# Substitutions in a minibinder against a bacterial deaminase-reductase domain protein

The target is a bacterial protein containing a bifunctional deaminase-reductase C-terminal domain. Its binding site spans helices and loops, where a tryptophan and two isoleucines lie among charged, mostly acidic, side chains.

Target sequence: MSKEAKMKVVLYMAMTANGYIAKEDGETPWSDAAWNNYYSIAKGFRAMILGRRTYEIMRKIDEFDKIGNPFTVVVSYENKKKEKNFNFVKSPKEAIALLKKKGFEKVLLGGGGSVNSSFIKDNLIDEIYIDIEPLIFGKGIKLFADGNFDRKLKLIGVKKTGNLVQAHYEVKR

Starting binder, 73 residues: MKTPVETLKEMFSKDIPPKLRQYAVKLMKLLEKNENLDEKRFKELAEEFEKAKEAGDKEGIVKALEKLIKLLQ

Predicted complex (target, then binder):
Amino acid sequence: MSKEAKMKVVLYMAMTANGYIAKEDGETPWSDAAWNNYYSIAKGFRAMILGRRTYEIMRKIDEFDKIGNPFTVVVSYENKKKEKNFNFVKSPKEAIALLKKKGFEKVLLGGGGSVNSSFIKDNLIDEIYIDIEPLIFGKGIKLFADGNFDRKLKLIGVKKTGNLVQAHYEVKR
Amino acid sequence: MKTPVETLKEMFSKDIPPKLRQYAVKLMKLLEKNENLDEKRFKELAEEFEKAKEAGDKEGIVKALEKLIKLLQ
């Protein structure tokens, strides 16, 4: 098999200062600045990867319209029916294979914690954007769910908007 | 004739500060579970929300959303 086709996988998440991307019930009480950063970044992508829970929330509130209705791949073991613009696969590997076959050169990984862990565990994330809110949760959903992985990052950039800090990292191999 | 689900989606489709997204998610979840919706009161609160939005009344927007949460709980 040729390895010449390359696709960049970029993770975006907003999180608390102590690393939670949501409350236990899935609530994401982020600032306008963080949501605006997300929508701006997501509109720059024509393809997206999500976990099932994140996908369901976004469908419930018609949020895909706000990010330009990208070609979306959902990682879930429960494959029901294919819907327009939504494709269900069972693994990060299948998601990447499908997106490469469609000719995408970059994809936005939009969470949540379990799918983030699945990708980082297999060393499939190239860049990370993290918006850090001036919040602390005592419990919630982690940026990466617990797993057996360690990765080193290279800082690419930092941007401050009021009390929000965005860090942009490259994931080192 | 718009359903309550369609009304909520329309309320959040335009001209809403993105931080209020959390209200959209919460209201949709509550509406899905609600079996005895007071549709007259729901319409009144949706109208209160739209009036506050048209007036640029940020406090009024949040108050209407909180009343909707209370109605659907």

All structures and binding outcomes here are computational estimates, and none has been measured.

The starting binder meets the target mainly through helix 2. Binder P18 and K19 sit by target D32, binder R21, A24 and V25 gather around target I61, and binder M28, K29 and E32 lie against target K60. From helix 1, binder K9 and F12 reach target D62 and K66, respectively. Each round makes one or more substitutions in the template, meaning the best design so far, and is judged against it.

1. According to the structural model, P17S decreases binding to the target. Binder P17, in the loop just before helix 2, only grazes target D32. Serine makes a hydrogen bond to that aspartate, but farther along the helix binder K29 loses its packing against target K60. Proline's rigidity may be worth more here than the added bond. The starting design remains the template.

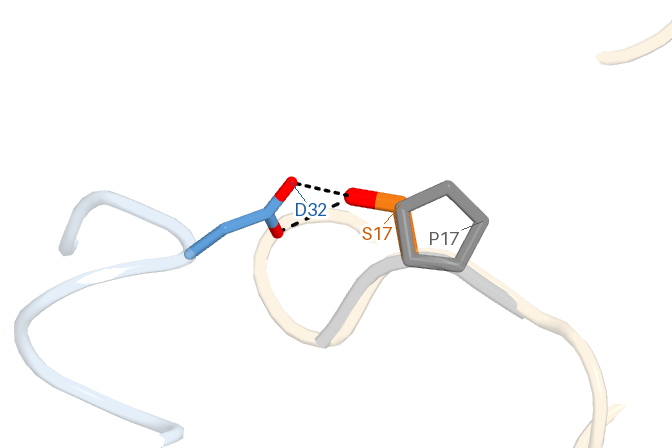
Binder substitution P17S beside target D32, with the old side chain in gray, the new one in orange and the target residue in blue. Each close-up shows one of several predicted models, with close polar atoms joined by dashes; the text goes by what most predictions agree on, which may be fewer bonds.

2. In comparison to the template, the binder carrying L20M shows essentially no change in predicted affinity. Although position 20 belongs to helix 2, neither leucine nor methionine keeps any contact with the target, which probably explains why the exchange matters so little. L20 stays.

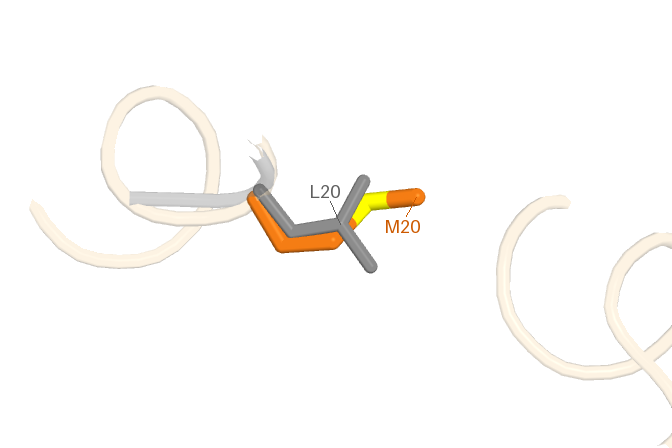
Binder substitution L20M, with no target residue near enough to be drawn.

3. With A24M introduced, the predicted affinity of the binder rises. Both side chains rest against target I61 from helix 2, but the longer, flexible methionine plausibly covers more of this hydrophobic residue. The gain comes despite the loss of the backbone hydrogen bond between binder F12 and target K66. A24M enters the template.

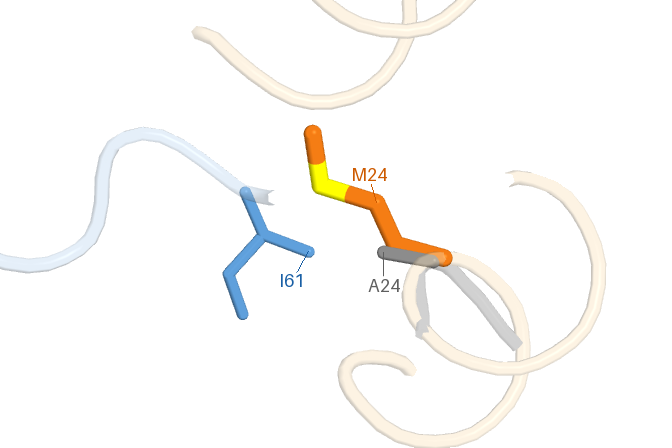
Binder substitution A24M beside target I61.

4. Next to the template, the Q22N variant is predicted to bind about equally well. Glutamine at this helix 2 position leans on target P29. Asparagine, one carbon shorter, lies against target E27 instead and hydrogen bonds to the backbone of target T28. The two sets of loop contacts appear to be of similar value, and the template keeps Q22.

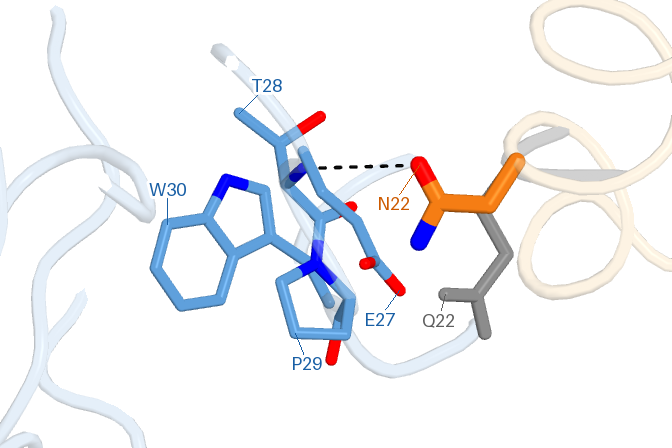
Binder substitution Q22N with target E27, T28, P29 and W30.

5. According to the model, K9Y sharply decreases binding. Binder K9 extends from helix 1 to lie against target D62 and form a salt bridge with it. Tyrosine is bulky and uncharged, and the variant cannot be placed on the target with confidence. The missing charge pair is a likely cause, though the ring may also fit poorly. K9 is retained.

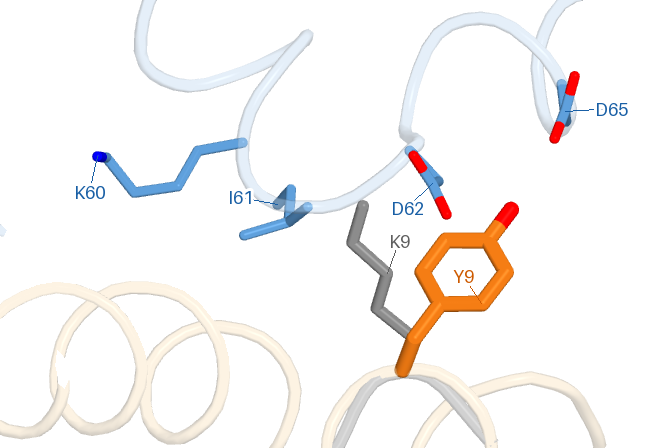
Binder substitution K9Y, laid onto the earlier design's pose, with target K60, I61, D62 and D65.

6. Compared with the template, the binder carrying R21I shows a large loss of predicted affinity. From helix 2, binder R21 does three jobs: it hydrogen bonds to target T28, packs against target W35, I61 and E63, and forms a salt bridge with E63. Isoleucine keeps only hydrophobic character, without the reach or the charge, and the model finds no reliable arrangement for the complex. R21 stays.

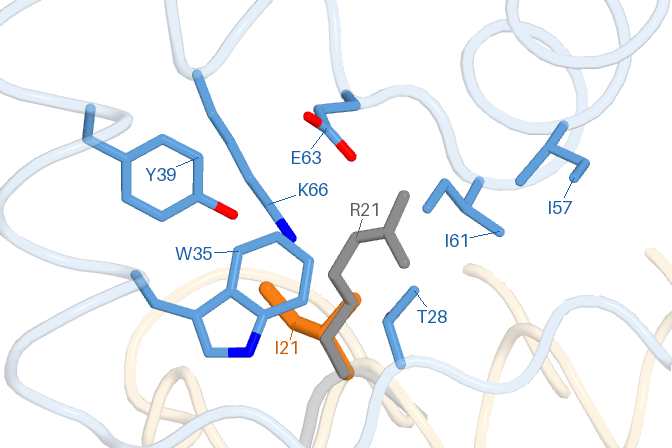
Binder substitution R21I among target residues including T28, W35, I61 and E63.

7. With M28I introduced, the computed affinity holds roughly steady. Methionine at this helix 2 position touches target K60, while isoleucine touches both K60 and I61, and binder E32 also gains packing against K60. The added contacts bring no clear benefit, so contacts alone are an imperfect guide. The substitution is not carried forward.

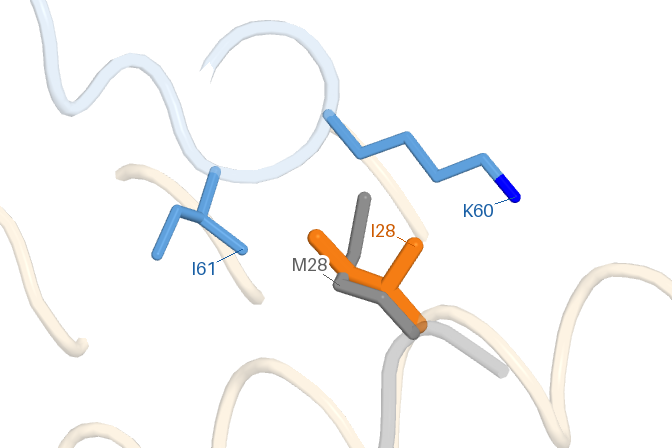
Binder substitution M28I with target K60 and I61.

8. Next to the template, the P18G variant is predicted to bind worse. Binder P18, at the start of helix 2, sets its ring against target D32 and W35. Glycine replaces this packing with backbone hydrogen bonds to the same residues. These seemingly cannot make up for the loss of a compact ring that both covers the tryptophan and stiffens the backbone. P18 is retained.

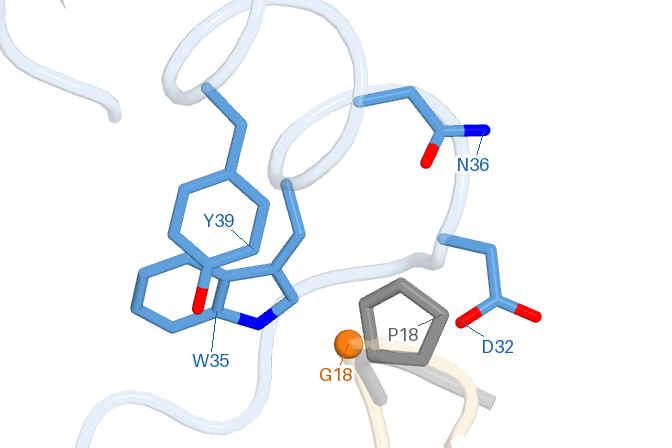
Binder substitution P18G with target D32, W35, N36 and Y39.

9. According to the structural model, combining P17S, M24A, K43V and K58N greatly decreases binding. Binder S17, like the proline, only brushes target D32, and A24 still meets target I61, but binder K19 loses its packing on target S31. Positions 43 and 58, in helices 3 and 4, have no lasting target contact before or after. P17S is unfavorable alone and M24A undoes round 3, so both are likely contributors, but the loss cannot be divided among the four. None is kept.

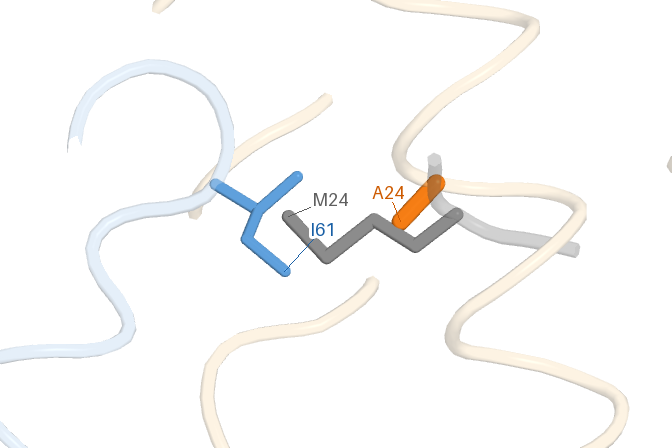
Binder substitution M24A beside target I61.

10. In comparison to the template, the binder carrying P17A, K19D, M24L and E32S shows a loss of predicted affinity. Binder D19 keeps the lysine's packing on target S31 and D32 and its backbone hydrogen bond to D32, but puts a negative charge near that aspartate. Binder E32S removes a salt bridge to target K60. Position 17 still only skims target D32, and position 24 still rests on target I61. The two charge changes are plausible causes, though neither is tested alone. The template is unchanged.

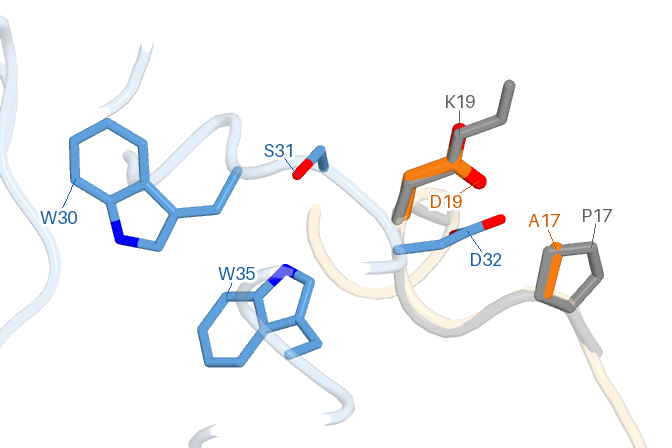
Binder substitutions K19D and P17A with target W30, S31, D32 and W35.

11. With P18F introduced, the predicted affinity falls steeply. Whereas proline fits against target D32 and W35, the phenylalanine variant has no dependable binding geometry, so its contacts cannot be read. Together with the glycine result, this suggests that the position needs proline's particular size and rigidity. P18 stays.

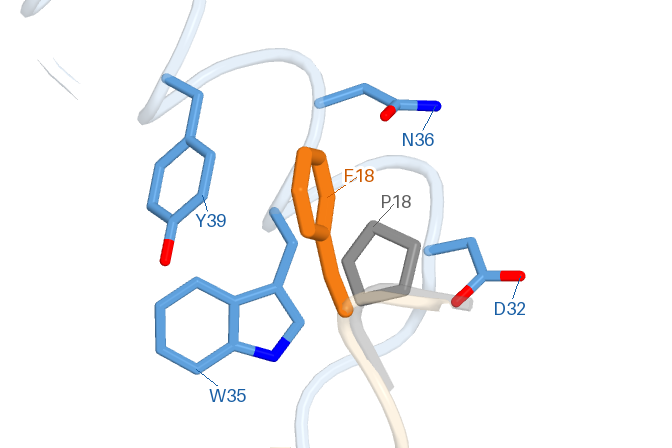
Binder substitution P18F with target D32, W35, N36 and Y39.

12. Next to the template, the R21W variant is expected to bind far worse. Tryptophan offers a broad surface that could in principle meet target W35 and I61, but it cannot reproduce arginine's salt bridge to target E63, and the model cannot settle the variant on the site. Bulk evidently does not replace a flexible, charged side chain. The substitution is dropped.

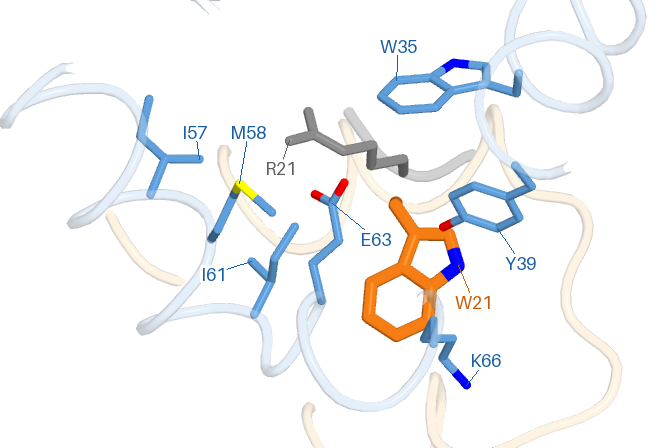
Binder substitution R21W among target residues including W35, Y39, I61 and E63.

13. According to the model, R21N strongly decreases binding, and the bound arrangement again becomes uncertain. Asparagine can form hydrogen bonds, but it is neutral and probably too short to span target T28, W35, I61 and E63 as arginine does. Polarity alone seems no more sufficient than hydrophobicity or size. The template keeps R21.

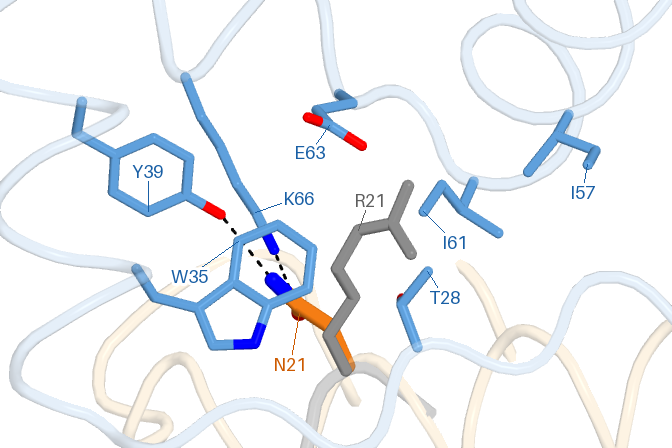
Binder substitution R21N among target residues including T28, W35, I61 and E63.

14. Compared with the template, the binder carrying K19R shows a gain in predicted affinity. Near the start of helix 2, arginine preserves the lysine's packing on target S31 and D32 and its backbone hydrogen bond to D32, and adds a salt bridge to that aspartate. The charge is the same, so the longer reach and broad guanidinium group likely make the pairing possible. Binder R21 loses its hydrogen bond to target T28, apparently a smaller cost. K19R joins A24M in the template.

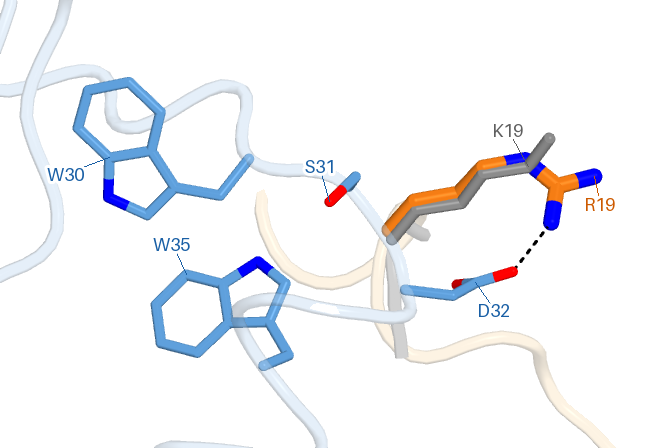
Binder substitution K19R with target W30, S31, D32 and W35.

15. With V5A, L8I, S13K and Q22N introduced together, the predicted affinity rises. The first three lie in helix 1 and make no consistent target contact in either form. In the current template, binder Q22 touches target E27 and T28 and hydrogen bonds to T28. N22 directs both its packing and its hydrogen bond to E27, and binder R21 regains its bond to T28. This rearrangement may help, but Q22N alone is neutral on the round 4 template, so no single substitution can take the credit. All four are carried forward.

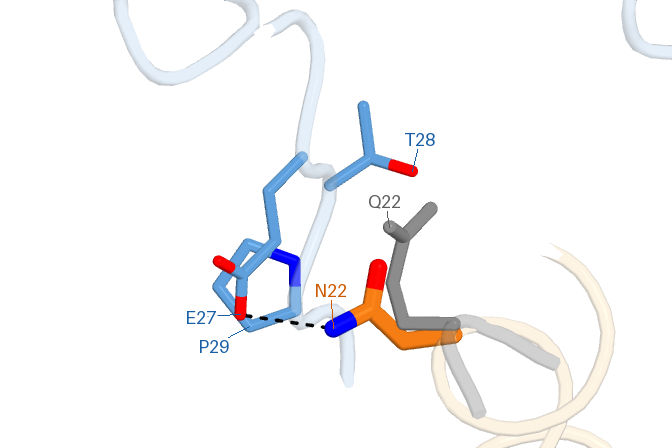
Binder substitution Q22N with target E27, T28 and P29.

16. Next to the template, the variant with R21Y, N22K, M24F and K29T is predicted to bind far worse. All four replaced residues are interface residues of helix 2: R21 holds its network around target E63, N22 bonds to target E27, M24 covers target I61, and K29 touches target K60 and hydrogen bonds to the backbone of target D25. The variant gives no trustworthy complex to compare. Given the other results at position 21, losing arginine could be enough, leaving the effects of the other three unknown. None is adopted.

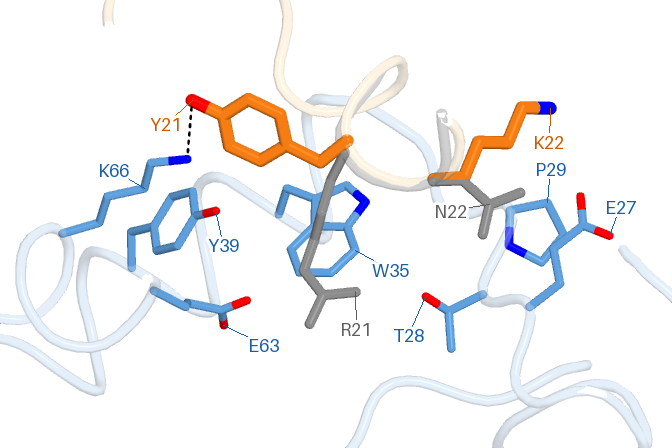
Binder substitutions R21Y and N22K with target residues including E27, T28, W35 and E63.

The best design overall is the template from round 15, carrying V5A, L8I, S13K, K19R, Q22N and A24M. It is predicted to bind far better than the starting design, and its interface is modelled with confidence.

Final binder: MKTPAETIKEMFKKDIPPRLRNYMVKLMKLLEKNENLDEKRFKELAEEFEKAKEAGDKEGIVKALEKLIKLLQ

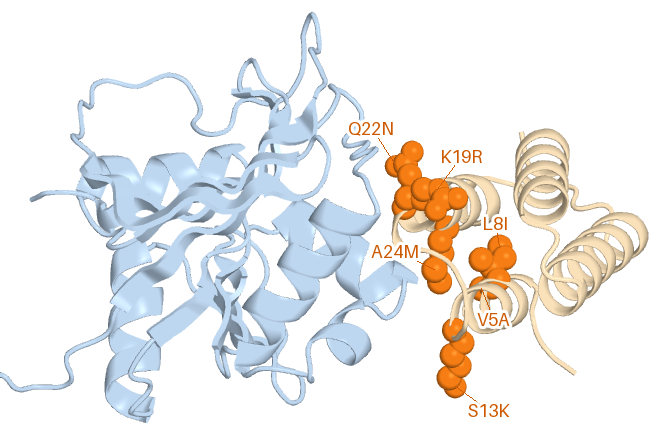
The whole final complex, with the target in pale blue, the binder in pale orange and the side chains that differ from the start as orange spheres.

Against this target, the predictions favor long, positively charged side chains facing the acidic residues. Arginine at binder position 21 is the best supported, since it pairs with target E63 while lying against target W35 and I61, and every replacement tried brings a large predicted loss. Lysine at position 9 suits target D62, and arginine at position 19 suits target D32 better than lysine does.

For packing, the predictions favor proline at binder position 18 against target W35, proline over serine at 17, and methionine over alanine at 24 against target I61. Binder V25, which is never varied, adds contact with target I57 and I61, while position 28 accepts methionine or isoleucine. Binder N22, K29 and E32 supply polar contacts to target E27, D25 and K60, respectively, though their individual benefit is not established. The changes to avoid are replacing binder R21, exchanging K9 for a neutral aromatic residue, and giving up either proline. On weaker evidence, the predictions also disfavor an acidic residue at position 19 and the loss of the salt bridge to target K60.